# A nanobody against Ralstonia aldehyde dehydrogenase, mutation by mutation

Target, aldehyde dehydrogenase from Ralstonia (possibly one domain of it): MKILLLDPPLIAPKVVWLASIGQVRLGAHLHGEWCIGVGERNTVLSKPEDMMPLLPLLEMDRVRFYGHLYKVAQDRAELAGIVQSFPEALLLRVSFESSVSDYWPMKAIDWIKAAGKVTPDVRGSLSTMLNKSWVPQRLRQRVEMLVKNSE

Starting nanobody, numbered sequentially along the chain shown: DVQLVESGGGLVQPGGSLRLSCAASGRTFSTYIMGWFRQAPGKAREFVVAIYRSGGTKDAVSLEGRFTISRDNAKNTVYLQINSLRPEDTAVYYCASSREFDDDGAIEPEYVDYWGQGTLVTVSS

Structure prediction before any mutation:
């Protein structure tokens, strides 16, 4: 399922919807919370499992995604601070913690490389993933290079 | 498992003020939206106010800004300040936690994951 950047964003009373993946919307609550919406029901993004519907975002170029967020924030001053609080670490963690193949982990590694750093909690999720028996050698090598280059 | 314990209810005169507290256990403040509901005798439980993890708030429009929610993350405690109390504010007040909200930013009762036991506020002349 393909992610769509909403330009212009969809404006609801308290949420600015910025992207969609099928019936799932990604948005920013005007008081600083990131959330997803399905139908009339919105959920705060506060733990890795919440990010599962957003895994397809990793197929998009990180620079393009953040460029969209910054463009929207230029037009809406109330979003200026919230763009910096997108819960990227939760997205990366769920890709490493919940995967049973290398597809999402490989995409997540590309996002980490574009960001130029590995946060401590993401590093923990990478280490836990490497203990799993399904992990192919090419993924182990990518993680090892990523960790070495970020020291 | 989350536990929510309210305190601060009691008898007050009209025009008075009261501060309710809700002590939360577990990882409530890192994960949940916190809120207050109330249930007057013979009425349905109704949304009063919510506070998001970020500190943003949503209150019920009918309460005319007399109800203010705040949080103290160091103490894992949420407060409800009620000003200009009226007899119709007489109710059991419930602390609640939820991960979900409607498009207006309010919490529906069916979204609530954990309820407190309630604390009675009586406003009587």
């Amino acid at each position: 399922m393909k992610i769509l950047l909403l330009d212009p964003p969809l404006i609801a009373p308290k949420v600015v919807w910025l992207a969609s993946i099928g019936q799932v919307r990604l948005g920013a609550h005007l008081h600083g919370e990131w959330c997803i919406g399905v139908g009339e029901r919105n959920t705060v993004l506060s733990k890795p499992e919440d990010m599962m519907p957003l895994l397809p975002l990793l197929e998009m170029d990180r620079v393009r995604f953040y460029g969209h967020l910054y463009k929207v924030a230029q037009d809406r001053a109330e979003l200026a601070g919230i763009v910096q609080s997108f819960p990227e670490a939760l997205l990366l963690r769920v890709s490493f913690e919940s995967s049973v193949s290398d597809y999402w982990p490989m995409k997540a590694i590309d996002w980490i490389k574009a960001a130029g750093k590995v946060t401590p909690d993401v590093r923990g999720s990478l280490s836990t993933m490497l203990n799993k028996s399904w992990v192919p050698q090419r993924l182990r090598q990518r993680v090892e290079m990523l960790v070495k280059n970020s020291e | 498992d989350v536990q929510l314990v309210e305190s601060g209810g009691g008898l007050v005169q009209p025009g008075g003020s009261l501060r309710l507290s809700c002590a939360a256990s577990g990882r409530t403040f890192s994960t949940y939206i916190m809120g207050w509901f109330r249930q007057a005798p013979g009425k349905a439980r109704e949304f009063v106010v919510a506070i998001y993890r970020s500190g943003g708030t949503k209150d019920a429009v009918s309460l005319e800004g007399r109800f203010t929610i705040s949080r103290d993350n160091a103490k894992n405690t949420v407060y409800l300040q009620i000003n200009s109390l009226r007899p119709e504010d007489t109710a059991v007040y419930y602390c609640a936690s939820s991960r979900e909200f409607d498009d207006d930013g309010a919490i529906e009762p069916e979204y609530v994951d954990y309820w407190g036991q309630g604390t009675l506020v009586t406003v009587s002349s």

All structures here are modelled, and every effect on binding comes from a computed interface score, not from an experiment.

## 1. R99F and D103G

Both mutations fall in CDR3 of the binder. R99 forms a salt bridge with the target's D50, hydrogen-bonds to S46 and lies against K47, while its backbone pairs with that of V44. D103 hydrogen-bonds to N42. The variant swaps a charged side chain for a nonpolar ring and removes the other side chain altogether.

Predicted affinity falls sharply, and the reference stays as it was. The model finds no reliable placement for either new residue. A likely reason is that F99 puts a bulky nonpolar group in a polar, charged patch, though G103 may share the blame.

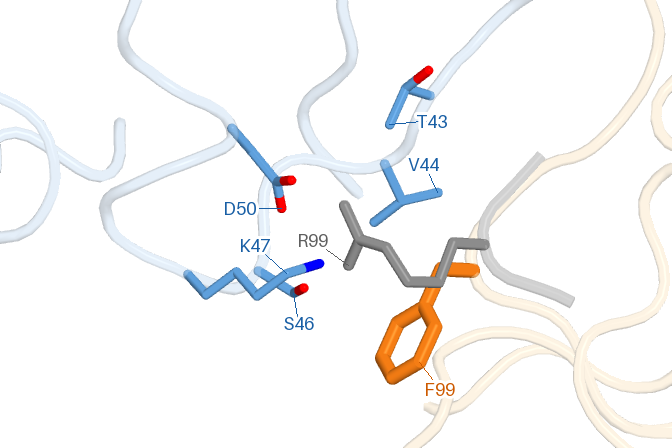
R99F, with the old side chain in gray, the new one in orange and target residues T43, V44, S46, K47 and D50 in blue. The close-ups each come from a single predicted structure, whose polar contacts are dashed; the description keeps to bonds found in a majority of the models.

## 2. Y52N and Y111D

Y52, in CDR2, packs against the target's H29 and E33. Y111, late in CDR3, lies on R41. Each mutation replaces an aromatic ring with a small polar or charged side chain.

The variant is expected to reduce affinity greatly, so the reference is kept. Neither N52 nor D111 has a dependable modelled position. The shared loss of aromatic surface probably matters; an acid near R41 might have seemed attractive on charge alone, but it doesn't rescue this pair.

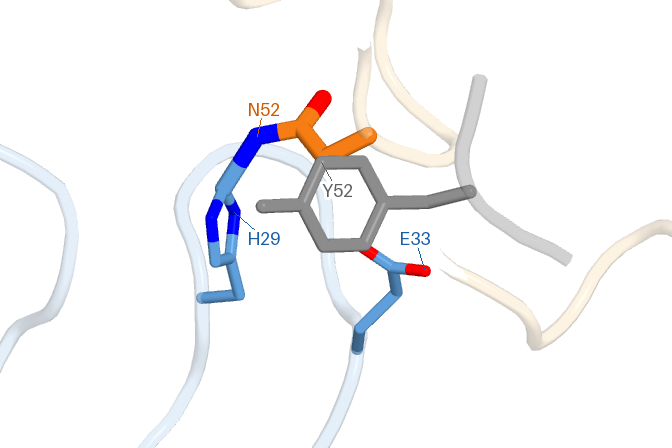
Y52N beside target residues H29 and E33.

## 3. E100L and F101T

These neighbors sit at the center of the CDR3 contact. E100 forms a salt bridge with the target's R41 and packs on T43. F101 rests against H29, C35, N42 and V44, and its backbone pairs with that of N42. Leucine removes the negative charge, and threonine is much smaller than phenylalanine.

The predicted effect is strongly negative, and the reference doesn't change. With no trustworthy pose, the new contacts can't be read. The losses of charge at 100 and nonpolar bulk at 101 are both plausible causes, and this variant can't separate them.

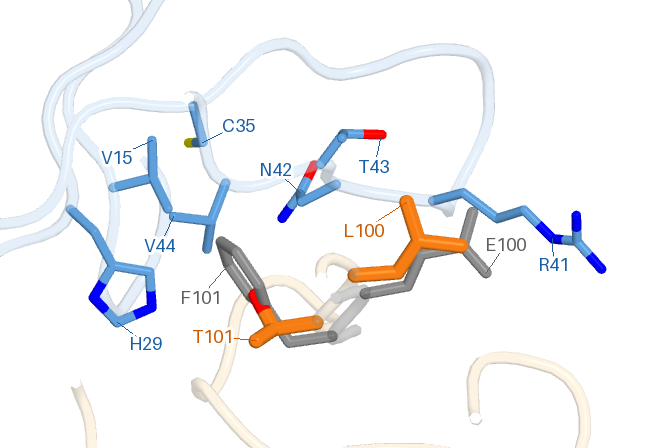
E100L and F101T near target residues V15, H29, C35, R41, N42, T43 and V44.

## 4. R53P and F101P

R53, in CDR2, forms a salt bridge with the target's E33, packs on E33 and S46, and adds a backbone hydrogen bond to E33. F101 has the broad contact described above. Here both become proline.

Predicted affinity is far lower, and the reference carries on unchanged. The model doesn't settle on a position for either proline. Proline restricts the backbone, which may be costly where both original residues use their backbones to bind.

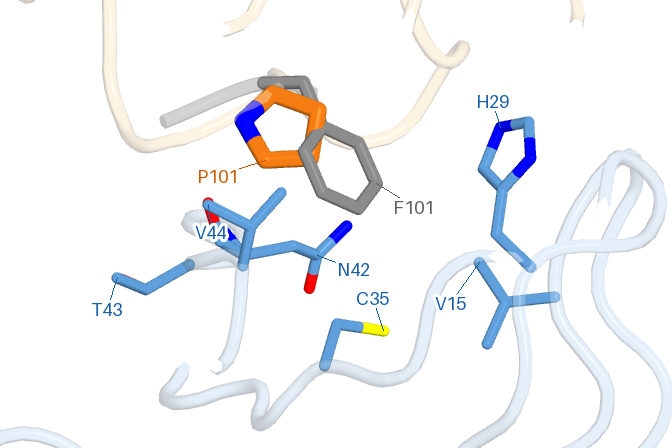
F101P laid onto the earlier design's pose, with target residues V15, H29, C35, N42, T43 and V44.

## 5. R53G and S54G

This variant strips two adjacent CDR2 side chains. R53 has the salt bridge with the target's E33. The side chain of S54 hydrogen-bonds to the backbone of H31, and its own backbone hydrogen-bonds to E33.

Predicted affinity is lower, and the reference remains in place. Where the glycines would sit is uncertain. Losing the arginine's charge opposite E33 is a reasonable explanation, but the serine's contribution can't be told apart from it.

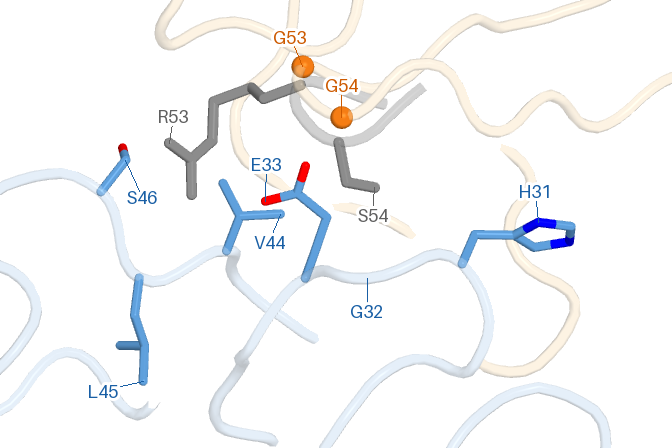
R53G and S54G near target residues H31, G32, E33, V44, L45 and S46.

## 6. I33R and D102E

I33, in CDR1, packs on the target's V44. D102, in CDR3, makes only slight contact with E40 and N42. The first mutation puts a long, positively charged chain where a nonpolar one was; the second lengthens an acid while keeping its charge.

The variant is expected to reduce affinity severely, and the reference holds. No firm pose emerges for the new residues. A charged group facing V44 is the likelier problem, although D102E isn't tested separately.

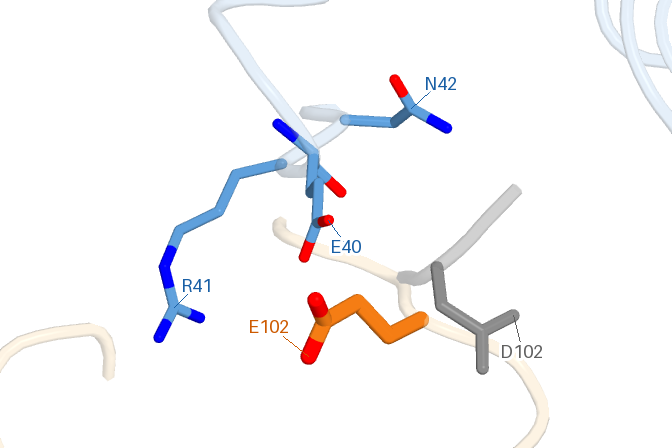
D102E near target residues E40, R41 and N42.

## 7. Y52W, G56N and F101L

Two mutations are in CDR2 and one in CDR3. Y52 packs on the target's H29 and E33, G56 only grazes H31, and F101 fills its place against H29, C35, N42 and V44. Tryptophan enlarges the ring at 52, asparagine adds a polar side chain at 56, and leucine keeps 101 nonpolar but not aromatic.

Predicted affinity drops steeply, leaving the reference as it was. The new side chains have no reliable placement. The smaller, ringless L101 may fill its site poorly, but three mutations together allow no firm assignment.

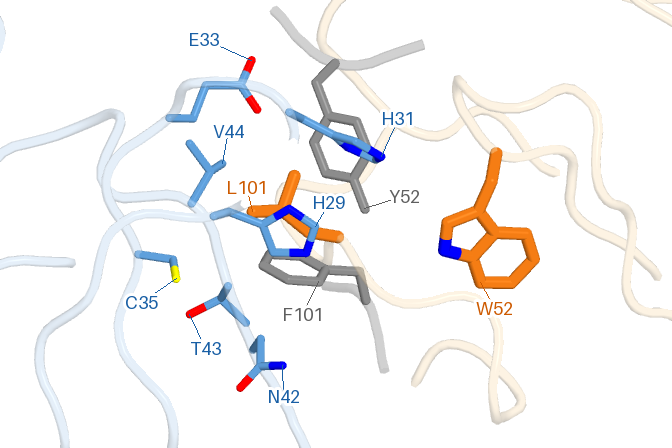
Y52W and F101L near target residues H29, H31, E33, C35, N42, T43 and V44.

## 8. Y52F and G56Y

The same two CDR2 positions change again. Y52 contacts the target's H29 and E33, while G56 has little to offer H31. Phenylalanine keeps the ring at 52 without the hydroxyl, and tyrosine gives 56 a large aromatic side chain.

Predicted affinity is higher, and this variant becomes the reference. F52 packs on E33 but no longer on H29, while Y56 covers H29 and H31. T31 also gains contact with S46, and S54 loses its hydrogen bond to the backbone of H31. The new aromatic surface at 56 probably helps.

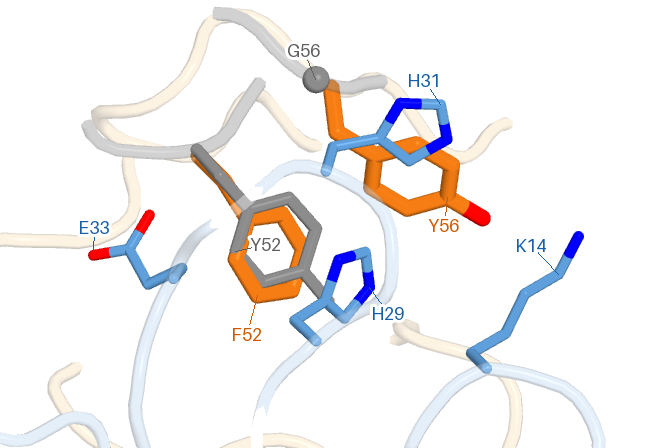
Y52F and G56Y near target residues K14, H29, H31 and E33.

## 9. Y56H, F101T and D104Y

In the reference, Y56 packs on the target's H29 and H31. F101 now touches C35, N42 and V44, with two backbone hydrogen bonds to N42. D104, in CDR3, lies at the edge of K14. The variant changes all three.

The predicted effect is strongly negative, so the reference stays. None of the replacements is placed with confidence. Threonine's small size at 101 is one likely weakness, but the other two mutations could contribute.

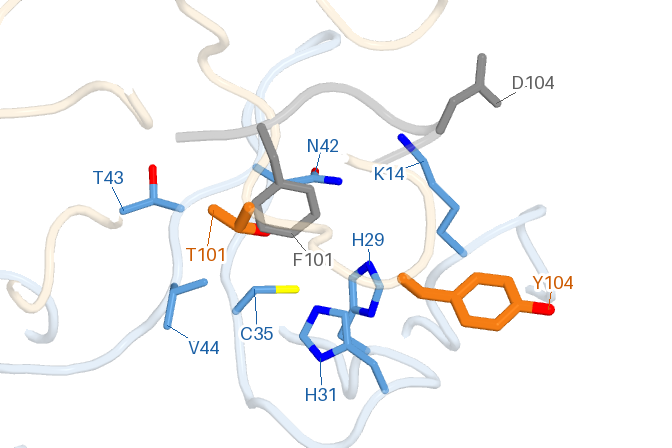
F101T and D104Y near target residues K14, H29, H31, C35, N42, T43 and V44.

## 10. I33D and Y56H

I33 supplies nonpolar contact with the target's V44 from CDR1, and Y56 packs on H29 and H31 from CDR2. Here the first becomes an acid and the second a smaller, more polar ring.

Predicted affinity falls a long way, and the reference is retained. The model gives no clear view of the new contacts. Aspartate is a poor chemical match for V44, which may explain much of the loss, though H56 can't be excluded.

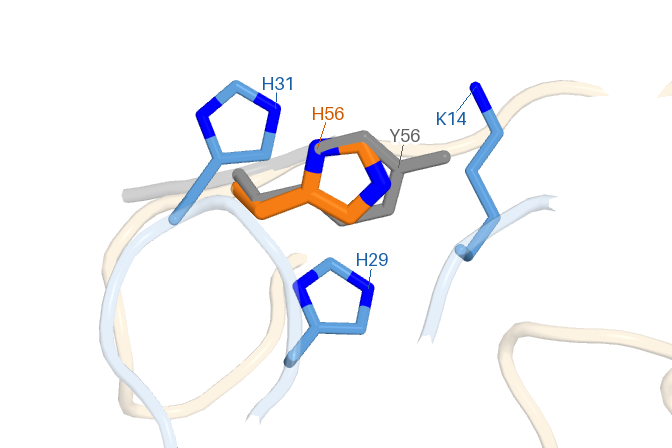
Y56H laid onto the earlier design's pose, with target residues K14, H29 and H31.

## 11. Y56N and F101L

Y56 and F101 change together again, from the same contacts with the target's histidines and with C35, N42 and V44. Asparagine is small and polar; leucine is nonpolar without a ring.

The variant is expected to reduce affinity greatly, and the reference stands. This time the contacts are visible. N56 packs on H31 and hydrogen-bonds to its backbone, and F52, S54 and K58 also gain contacts with H31. L101, however, packs only on H29 and keeps just one backbone hydrogen bond to N42. Its lost contact with C35 and V44 is a likely cause.

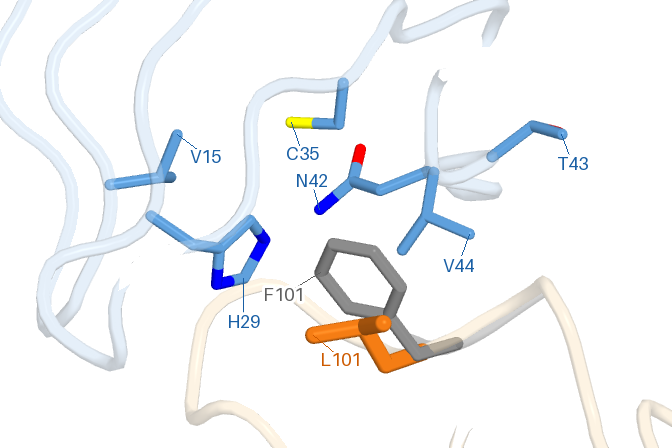
F101L near target residues V15, H29, C35, N42, T43 and V44.

## 12. D103N and Y111W

Both mutations are in CDR3. D103 hydrogen-bonds to the target's N42, and Y111 packs on R41. Asparagine is close to aspartate in size but uncharged; tryptophan is a larger aromatic.

Predicted affinity rises, and the variant becomes the reference. N103 keeps the hydrogen bond to N42 and now packs on E40, while W111 still covers R41. F52 regains H29, R53 reaches V44, and T31 loses S46. Removing a negative charge near E40 plausibly helps, but W111 may deserve part of the credit.

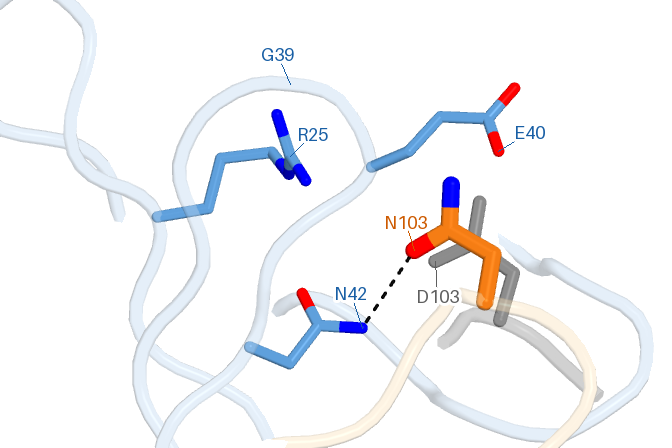
D103N near target residues R25, G39, E40 and N42.

## 13. R99N and E110D

R99 has a salt bridge with the target's D50, packs on V44 and K47, and pairs its backbone with V44's. Its positive charge also lies close to that of K47. E110 has no steady contact with the target, and aspartate merely shortens it.

Predicted affinity is essentially unchanged, so the reference is kept. N99 retains the backbone pairing and hydrogen-bonds to S46. E100 gains a hydrogen bond to T43, while F52 loses H29 and R53 loses V44. Giving up the D50 salt bridge may be offset by relief from the like charge of K47.

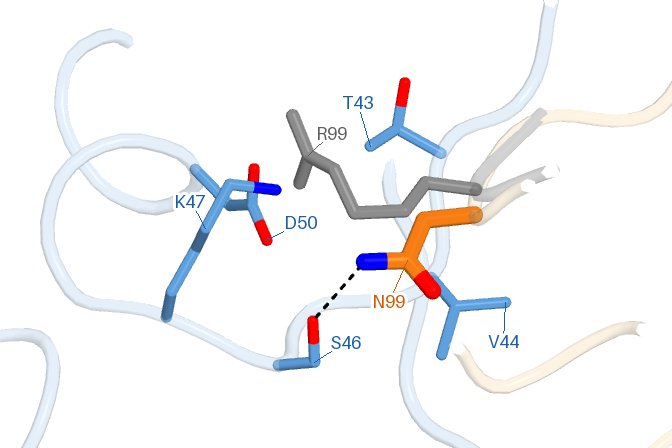
R99N near target residues T43, V44, S46, K47 and D50.

## 14. F52L, F101Y and N103Q

F52 packs on the target's H29; F101 spans H29, C35, N42, T43 and V44; N103 packs on E40 and hydrogen-bonds to N42. The mutations remove one ring, add a hydroxyl to another and lengthen an amide side chain.

The predicted effect is strongly negative, and the reference remains. L52 touches H29 and E33, but Y101 loses C35 and T43, and Q103 gives up E40 and N42 for a backbone hydrogen bond to H29. I33 and R53 also lose V44. The longer Q103 seems to fit less well, though the three effects can't be separated.

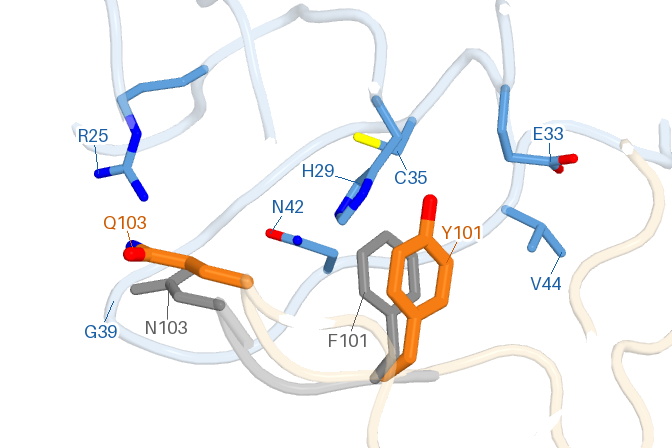
F101Y and N103Q near target residues R25, H29, E33, C35, G39, N42 and V44.

## 15. Y56T, T57E and R99N

In CDR2, Y56 packs on the target's H29, L30 and H31 and hydrogen-bonds to K14, while T57 has no steady contact. In CDR3, R99 has its salt bridge with D50. The variant makes 56 smaller, puts an acid at 57 and repeats asparagine at 99.

Predicted affinity is higher, and this variant becomes the reference. T56 still packs on all three residues and hydrogen-bonds to H29, E57 forms a salt bridge with K14, and N99 hydrogen-bonds to S46. N103 adds a bond to the backbone of G39. The opposite charges of E57 and K14 offer a likely reason, though Y56T may matter too.

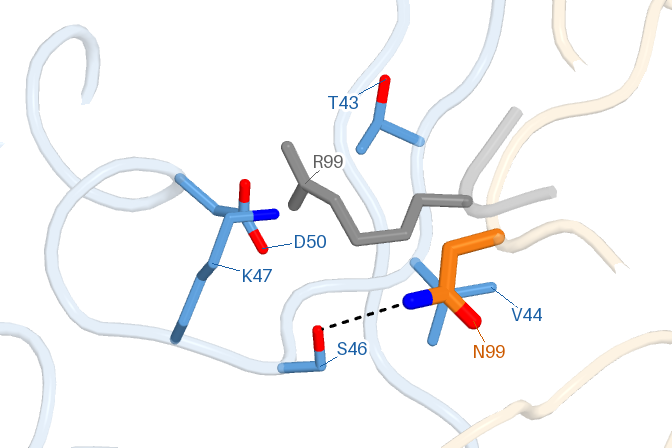
R99N near target residues T43, V44, S46, K47 and D50.

## The final design

The variant from trial 15 is the best of the run, with predicted affinity far higher than the starting design's.

Final nanobody: DVQLVESGGGLVQPGGSLRLSCAASGRTFSTYIMGWFRQAPGKAREFVVAIFRSGTEKDAVSLEGRFTISRDNAKNTVYLQINSLRPEDTAVYYCASSNEFDNDGAIEPEWVDYWGQGTLVTVSS

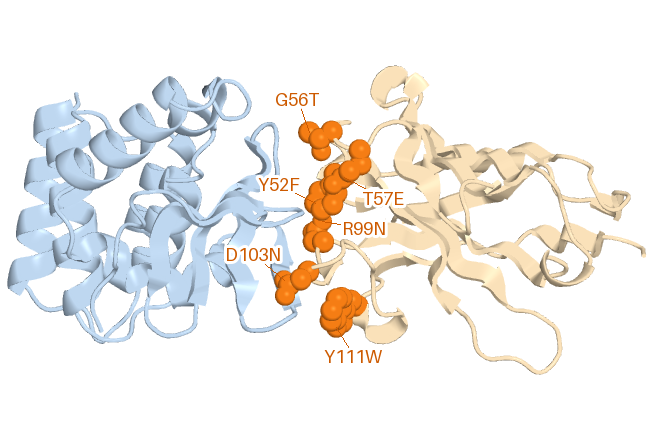
The whole final complex, with the target in pale blue, the binder in pale orange and the side chains that differ from the start as orange spheres.

## What this target wants from a binder

The predictions favor a CDR3 centered on F101, set against the target's C35, N42 and V44. Threonine, proline, leucine and tyrosine all appear in variants with much lower predicted affinity, always alongside other mutations, so keeping phenylalanine is the cautious choice. Next to it, an acid at 100 suits R41. Position 103 favors asparagine, which reaches E40 and N42; glycine and the longer glutamine both appear in losing variants. At 111, an aromatic side chain suits R41, and aspartate does not appear to replace it.

Position 99 tolerates asparagine in place of arginine, whereas phenylalanine looks unsuitable. In CDR1, I33 should stay nonpolar against V44, since both variants that put a charge there do much worse. In CDR2, phenylalanine is the best-supported choice at 52, and R53 and S54 are worth keeping near E33 and H31. Position 56 follows no simple rule: tyrosine and then threonine appear in improved designs, while histidine and asparagine appear only in poorer ones. An acid at 57 can pair with K14.

Above all, the predictions warn against charge facing V44 and against losing F101's nonpolar bulk. Because every variant combines mutations, these preferences are best treated as hypotheses to test one position at a time.